# Mutating a minibinder against a fimbrial protein

The target was a fimbrial protein: MKKLCTIIFTALFLVPFFSARTLAHDGTIYITGVIHKKTCSLAPDSQSLTVAMDSVQSKYFTQSGMGADYHPFAINVENCAGTAGSVSITFDGTPDTANPDLLTLIGGEGYATGIGIGIYNQDKSLISMGSKSQKTLIIPNQRDATLQFYARYVATANEVTTGTANATTTFILNYA

The starting binder was: QRPPDPNEGLLVLVGSLDPKEPEEELKIADKLLAAFRAGDEAAIEKYIEEFREVAAKYKKEAEQ

In silico complex, binder last:
């Protein structure tokens, strides 16, 4: 009887290991995983996006660093209510080998070479692969926001080759 | 399959440098995005490979 109580109390000392990791957040105890502070989330229609870059004439690119037309796209965030803060996006695609600020194209036979894709903030400043976009302020009780971006082809060489120019990148919503 | 992360998205950019407008690639992009929303990693890899197959077909047609 007392030996069973002692074993139970000794087993409770094995419990401390669960604690440090789970209490690193705002002190909230979680049931099924990490419970974060309420933050914005991506709108469902912004979790999967296509940007039509169209066809661009290769002769347009006469030197490294030249960019084609900007193509707008937007990322909508929602469920921001009750929290002040800021949001940004990280595009974490594979960097171009020649210019690591740019997103690399899908490679292989028939793909264009000497070109990457730049992704830009609303003010057309470049967002490097793996870096956060400019912050968008979320004021108290603001439910939604639209984050405006651009994409364009950017020459990474003085001559580009013709071909297919597709790319993919995941992106992550940051809340601060 | 990995469950969807509400804070993660996929961007697909479709285009070309001369001479054809990318029509088939836009359809592949729709399938890829659907696979991403479903968390179907095998389908994602399949549709990335379809992009490569279309590019290889375009190159063969340009050589004729």
């Amino acid at each position: 009887m007392k030996k069973l109580c002692t074993i139970i109390f000794t087993a409770l000392f094995l419990v401390p290991f669960f604690s440090a990791r789970t209490l690193a957040h705002d002190g909230t105890i979680y049931i099924t995983g990490v419970i974060h502070k309420k933050t914005c989330s991506l709108a469902p229609d912004s979790q999967s996006l296509t940007v039509a870059m169209d066809s661009v004439q290769s002769k347009y690119f006469t030197q490294s660093g030249m960019g084609a037309d900007y193509h707008p796209f937007a990322i909508n965030v929602e469920n921001c209510a009750g929290t002040a803060g800021s949001v940004s996006i990280t595009f974490d695609g594979t960097p171009d080998t020649a210019n690591p600020d740019l997103l690399t194209l899908i490679g292989g036979e028939g793909y264009a070479t000497g070109i990457g894709i730049g992704i830009y903030n609303q003010d057309k400043s470049l967002i490097s692969m793996g870096s956060k976009s400019q912050k968008t302020l979320i004021i108290p009780n603001q439910r939604d926001a639209t984050l405006q971006f651009y994409a364009r082809y950017v020459a990474t060489a003085n001559e580009v080759t013709t071909g297919t120019a597709n790319a993919t990148t995941t992106f992550i919503l940051n809340y601060a | 399959q990995r469950p969807p992360d509400p804070n993660e998205g996929l961007l697909v950019l479709v285009g070309s440098l001369d001479p054809k407008e990318p029509e088939e690639e836009l359809k592949i992009a729709d399938k890829l995005l659907a696979a991403f929303r479903a968390g179907d990693e095998a389908a994602i890899e399949k549709y990335i490979e379809e992009f490569r197959e279309v590019a290889a077909k375009y190159k063969k047609e340009a050589e004729q």

All structures and binding outcomes here were computed predictions, not measurements.

1. The first round made S16T/L17K, in the loop after the binder's strand. Ser16 had hydrogen-bonded to target Asp54, Ser55 and Val56, while Leu17 lay against target Phe61, Ile115 and Val160. With these mutations, the binder was predicted to far outperform the starting design, and it became the template, the best design so far and the basis for further mutations. Thr16 now met target Ala52 and Met53, and Lys17 only grazed target Ser55. Lysine probably disfavored leucine's hydrophobic site, but the contacts did not explain the gain.

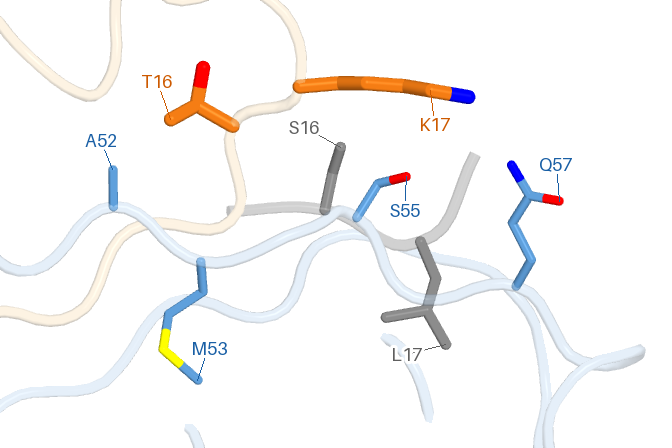
S16T/L17K, with the old binder overlaid on the new pose, old side chains gray, new ones orange, and target Ala52, Met53 and Ser55 blue. Dashes in these pictures mark polar contacts in a single prediction; the text counts only contacts that most of the models share.

2. Next came A29I/R52W, one mutation in each binder helix. Ala29 had brushed target Thr50, and Arg52 had rested on target Ile106. Predicted engagement was greatly impaired, so the template stayed. No reliable pose emerged. Either larger side chain might have crowded the interface.

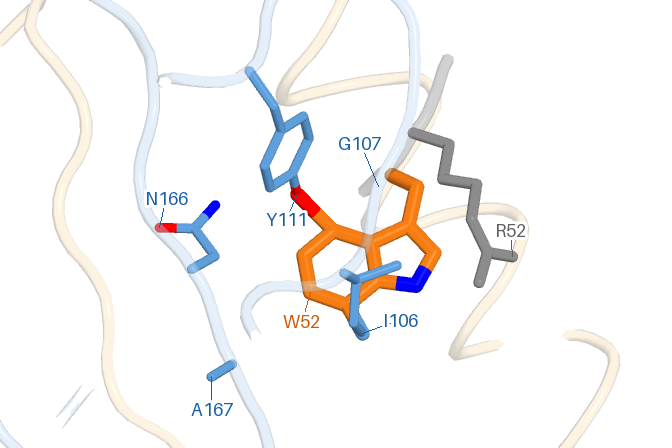
R52W with target Ile106, Tyr111 and Asn166.

3. In V12L/R52S, the binder's strand residue Val12 had made backbone hydrogen bonds with target Leu49 and Val51 and touched Thr168, while binder Arg52 lay on target Ile106. The variant fell far short of the template in the prediction. Leu12 kept valine's contacts, but Ser52 traded target Ile106 for a backbone hydrogen bond to Tyr111. Losing arginine's long aliphatic stem or valine's preference for strands may have hurt.

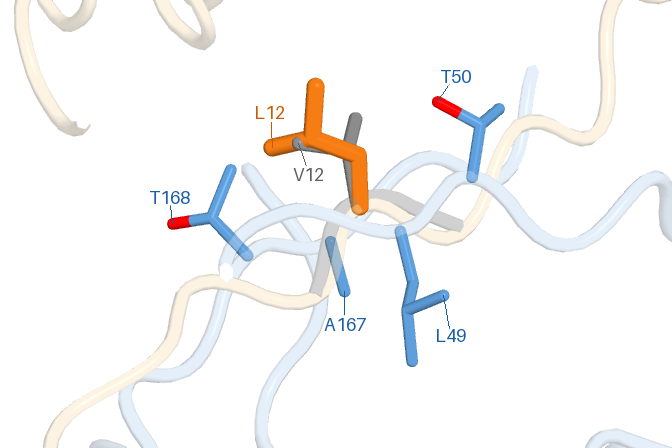
V12L with target Leu49, Thr50 and Thr168.

4. N7V/T16M changed the loops flanking the binder's strand. Asn7 had paired with the backbone of target Leu173, and Thr16 with that of target Met53. Computed affinity dropped far below the template's. The pose shifted, taking Val7 to target Val56 and Met16 to target Phe171. The loops had roughly exchanged places, suggesting that the added hydrophobic side chains favored a reversed strand.

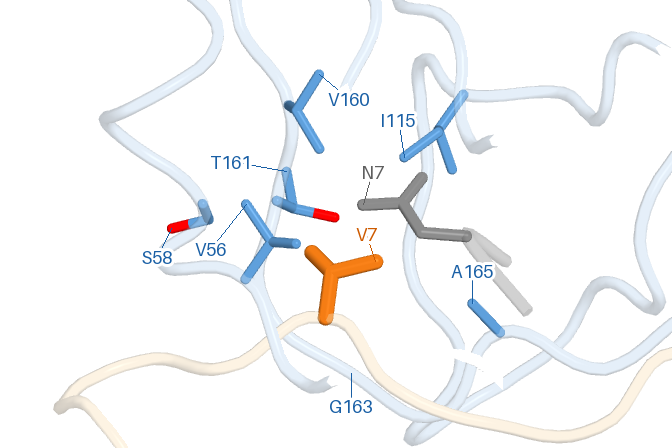
N7V with target Val56, Ser58 and Ile115, the old binder overlaid on the new pose.

5. This round tried L11P/R52I. Binder Leu11 had nestled among target Leu49, Phe73, Phe91 and Phe171 and paired with the backbone of Thr169; binder Arg52 had touched target Ile106. The predicted verdict was a much poorer binder than the template. It could not be placed with confidence. Proline lacks the amide hydrogen used in strand pairing, making it a plausible cause, though R52I could have contributed.

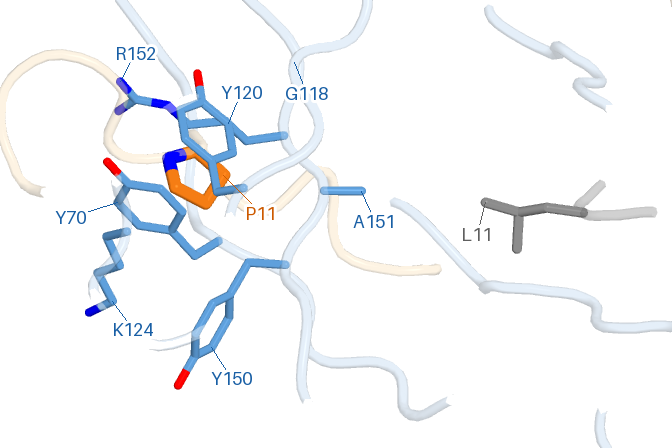
L11P overlaid on the earlier design's pose, with target Tyr70, Tyr120 and Tyr150.

6. With V14Y/K59Q, the binder changed in its strand and second helix. Val14 had bonded to the backbone of target Val51 and Met53, and Lys59 had formed a salt bridge with target Glu109. According to the prediction, the pair held the target far less well than the template. Tyr14 added packing on target Val51 and Ala52, while Gln59 hydrogen-bonded to target Gly110. The salt bridge disappeared, as did binder Thr16's backbone bond, and either loss might have mattered.

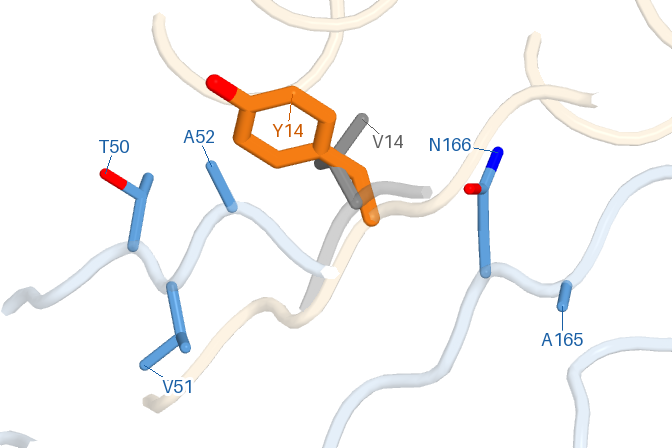
V14Y with target Thr50, Val51 and Ala52.

7. Then came D5T/L10M. Binder Asp5, in the opening loop, had no lasting contact; Leu10, in the strand, paired with target Gln47 and Leu49 and touched Thr170. The variant was expected to beat the template, and it took over that role. Thr5 remained free, and Met10 kept the backbone pairing, while binder Phe36 replaced it against target Thr170. Flexible methionine may have let its neighbors settle, although neither mutation was tested alone.

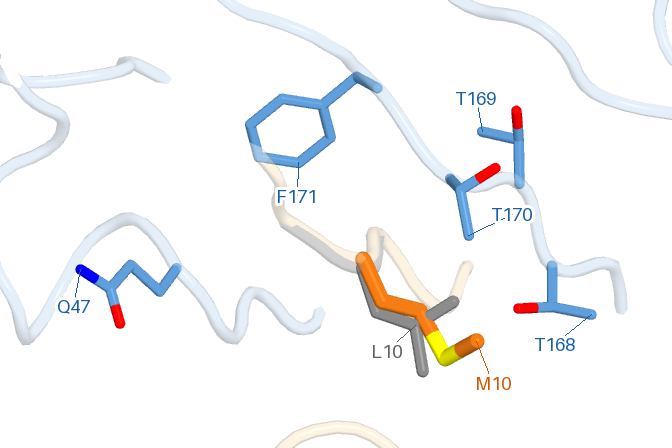
L10M with target Gln47, Thr170 and Phe171.

8. L33H/R37K altered the binder's first helix, where Leu33 had leaned on target Ser48 and Arg37 had hydrogen-bonded to it. Modelled engagement was about the same, and the template was retained. His33 made hydrogen bonds to target Leu49 and Thr50, whereas Lys37 scarcely reached target Ser48. Gains and losses on this fairly polar surface may have cancelled.

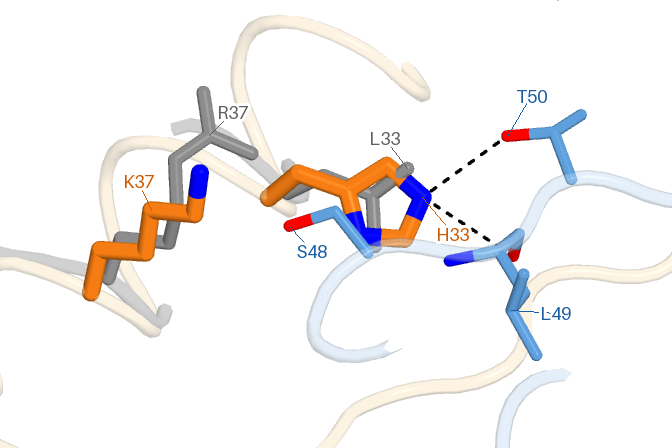
L33H/R37K with target Ser48, Leu49 and Thr50.

9. A55F/A56T enlarged two residues in the binder's second helix. Ala55 had sat against target Tyr111 and Thr164, and Ala56 had bonded to the backbone of target Glu109. This binder was computed to underperform the template. Phe55 lay on target Glu109 and Gly110 instead, and Thr56 still hydrogen-bonded to Glu109, but without the backbone pairing. Small side chains probably let the helix fit this target loop more closely.

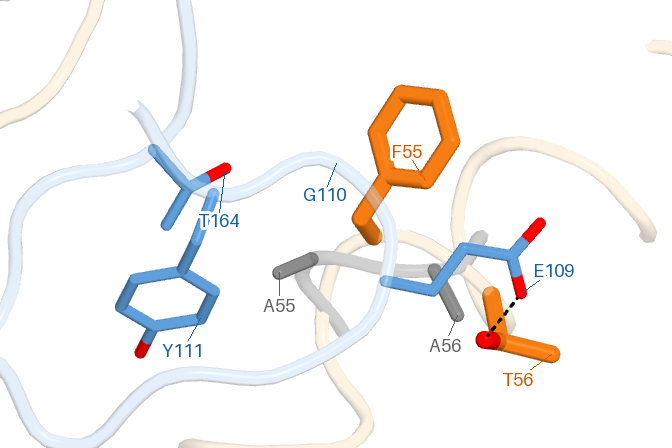
A55F/A56T with target Glu109, Gly110, Tyr111 and Thr164.

10. The next pair was T16S/F51M. Binder Thr16 by now only skimmed target Met53 and Ser55, while Phe51, in the second helix, covered target Ile106 and Asn166. Predicted affinity was essentially unchanged, so the template stood. Ser16 made only glancing contacts, and Met51 kept phenylalanine's partners, suggesting that hydrophobic bulk sufficed there without a ring.

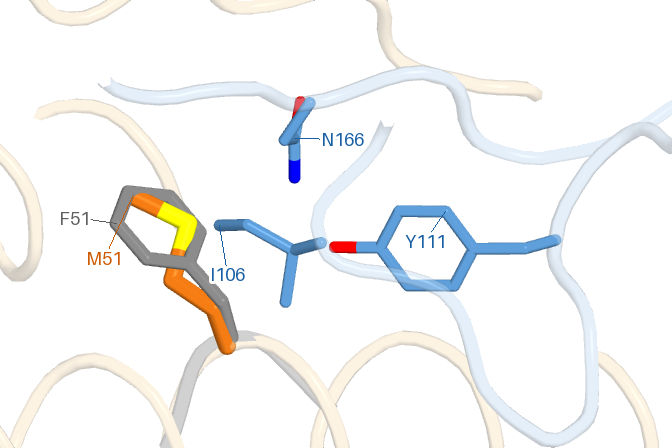
F51M with target Ile106, Tyr111 and Asn166.

11. L11M/L13M returned to the binder's strand. Leu11 had reached target Leu49, Val51, Phe73 and Phe171, and Leu13 had contacted target Val51, Met53, Ile117 and Ala167. The computed verdict was an equivalent binder, which was not carried forward. Both methionines kept the backbone pairing; Met11 added target Phe91, while Met13 exchanged target Val51 for Leu103 and Thr168. These pockets apparently accepted another flexible hydrophobic side chain of similar size.

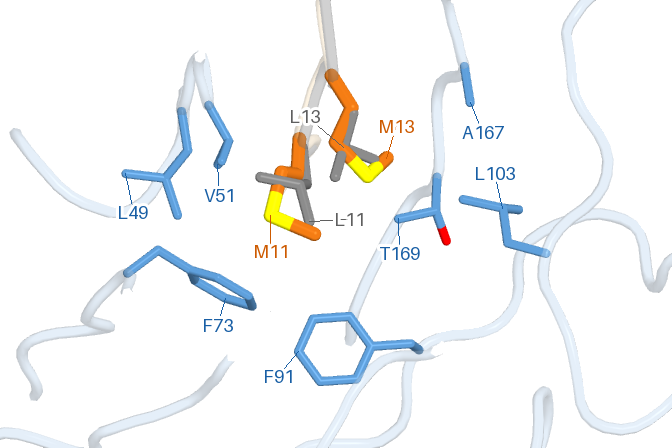
L11M/L13M with target Leu49, Phe73, Phe91 and Leu103.

12. L11P/V14I also lay within the strand. Binder Leu11 had occupied the pocket around target Phe73, and binder Val14 had paired with target Val51 and Met53. The prediction made this variant much worse than the template at holding the target. It yielded no trustworthy pose. Because V14I was conservative and both proline variants fared alike, disrupted pairing and packing at position 11 seemed the likelier cause.

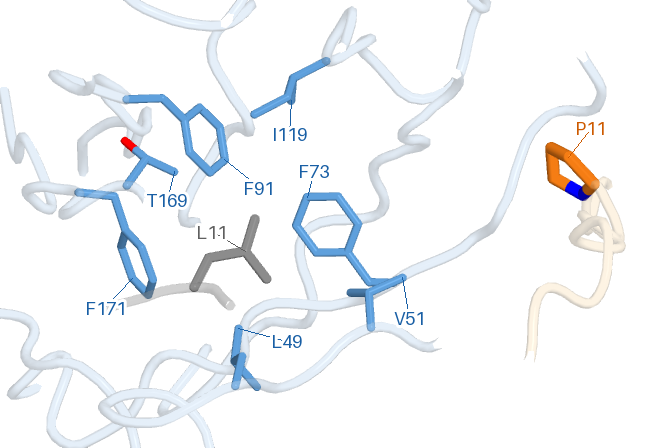
L11P overlaid on the earlier design's pose, with target Leu49, Phe73, Thr169 and Phe171.

13. P22L/K60R changed one residue in each binder helix, neither of which had touched the target consistently. The variant was predicted to surpass the template and replaced it. Arg60 formed a salt bridge with target Glu109. Leu22 stayed clear of the target, but neighboring binder Glu21 gained a hydrogen bond to target Thr164. Either the charge pairing or an adjustment of the first helix could have helped.

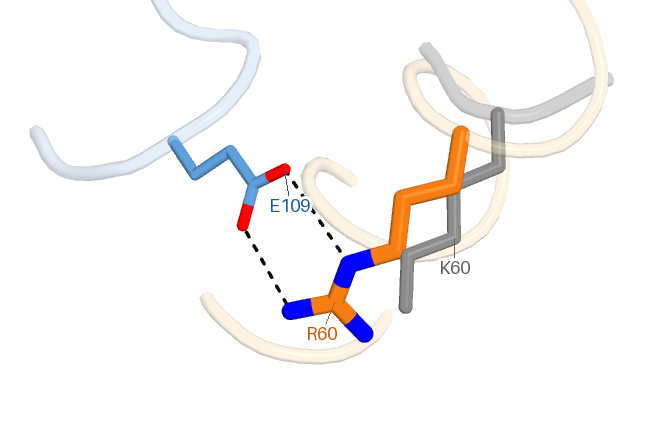
K60R with target Glu109.

14. In M10Y/R60Q, binder Met10 had paired with target Gln47 and Leu49, and binder Arg60 had bridged to target Glu109. Expected engagement was weaker than the template's. Tyr10 kept the pairing and settled on target Thr170, which binder Phe36 left, while Gln60 made no stable contact. The ring may have displaced Phe36, but its effect could not be separated from the lost charge.

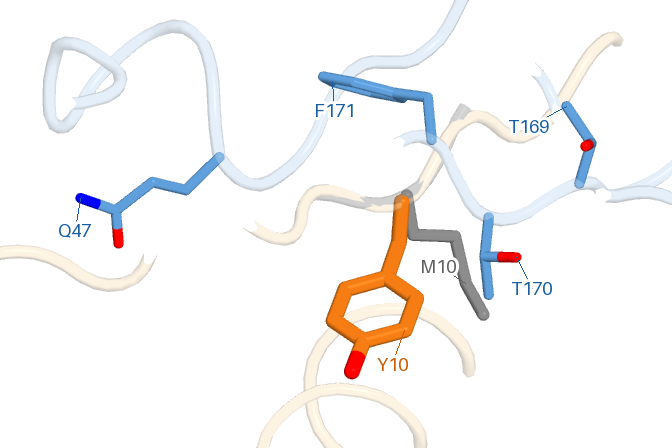
M10Y with target Gln47, Thr170 and Phe171.

15. E25R/L32K put positive charges on the binder's first helix. Glu25 had hydrogen-bonded to target Asn166, and Leu32 had lightly touched target Thr168. In the prediction, this binder trailed the template by a wide margin. Arg25 merely brushed target Thr50, Lys32 bonded to target Ser48, and binder Glu21 lost target Thr164. The helix seemed to have moved, perhaps because of the charge reversal or the loss of a hydrophobic side chain.

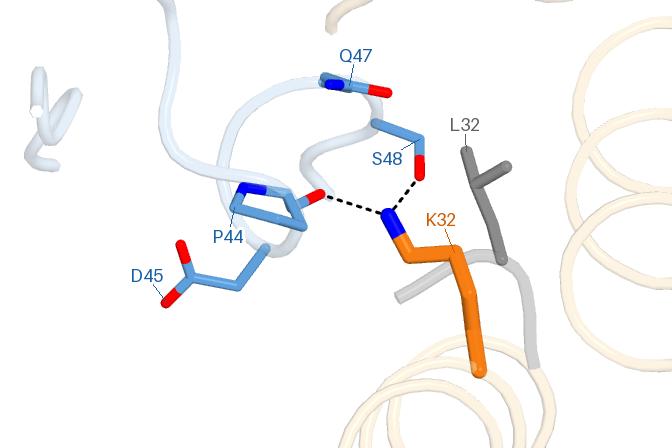
L32K with target Pro44, Asp45 and Ser48, the old binder overlaid on the new pose.

16. F36Y/R60K involved both binder helices. Phe36 had rested on target Thr170, and Arg60 had paired with target Glu109. Modelled affinity roughly matched that of the template, which was kept. Tyr36 preserved the packing, while Lys60 lost the salt bridge. That bridge therefore seemed dispensable, unless tyrosine compensated for it.

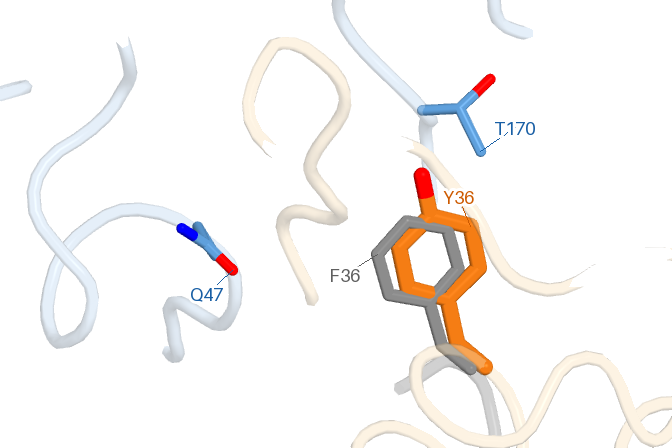
F36Y with target Gln47 and Thr170.

The best design came from round 13 and combined S16T/L17K, D5T/L10M and P22L/K60R. It had a confidently modelled interface and was predicted to bind far better than the starting design.

Its sequence was: QRPPTPNEGMLVLVGTKDPKELEEELKIADKLLAAFRAGDEAAIEKYIEEFREVAAKYKREAEQ

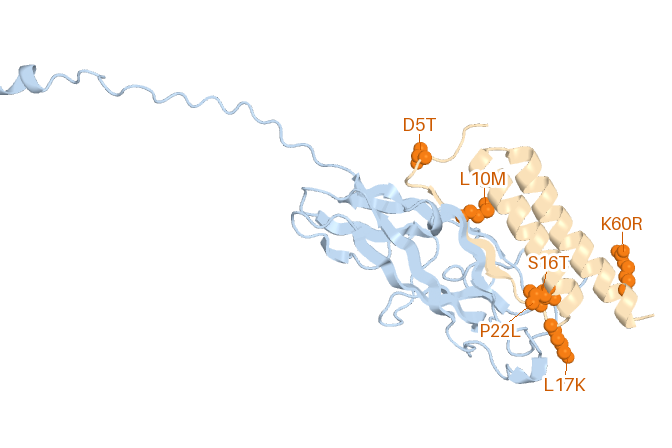
The final complex, with the target pale blue, the binder pale orange, and side chains differing from the start as orange spheres.

For this target, the predictions favored a binder strand, residues 9 to 14, hydrogen-bonded between the target strands around Leu49 and Thr169. Binder positions 11 and 13 filled hydrophobic pockets, with leucine or methionine serving about equally. The best design also had methionine at 10, valines at 12 and 14, and Thr16 and Lys17 in the following loop, the pair that together brought the largest predicted gain.

On the binder's helices, the predictions favored an aromatic residue at 36 against target Thr170, phenylalanine or methionine at 51 and arginine at 52 against target Ile106, and alanines at 55 and 56. Basic residues at 59 and 60 suited the neighborhood of target Glu109, though a salt bridge did not appear essential.

The predictions argued against proline in the binder's strand, hydrophobic replacements at 7 and 16, positive charges at 25 and 32, bulk at 55 and 56, and replacing Arg52. Larger side chains at 12 and 14 and tyrosine at 10 also accompanied predicted losses. Since every round paired two mutations, each preference at a single position remained an inference.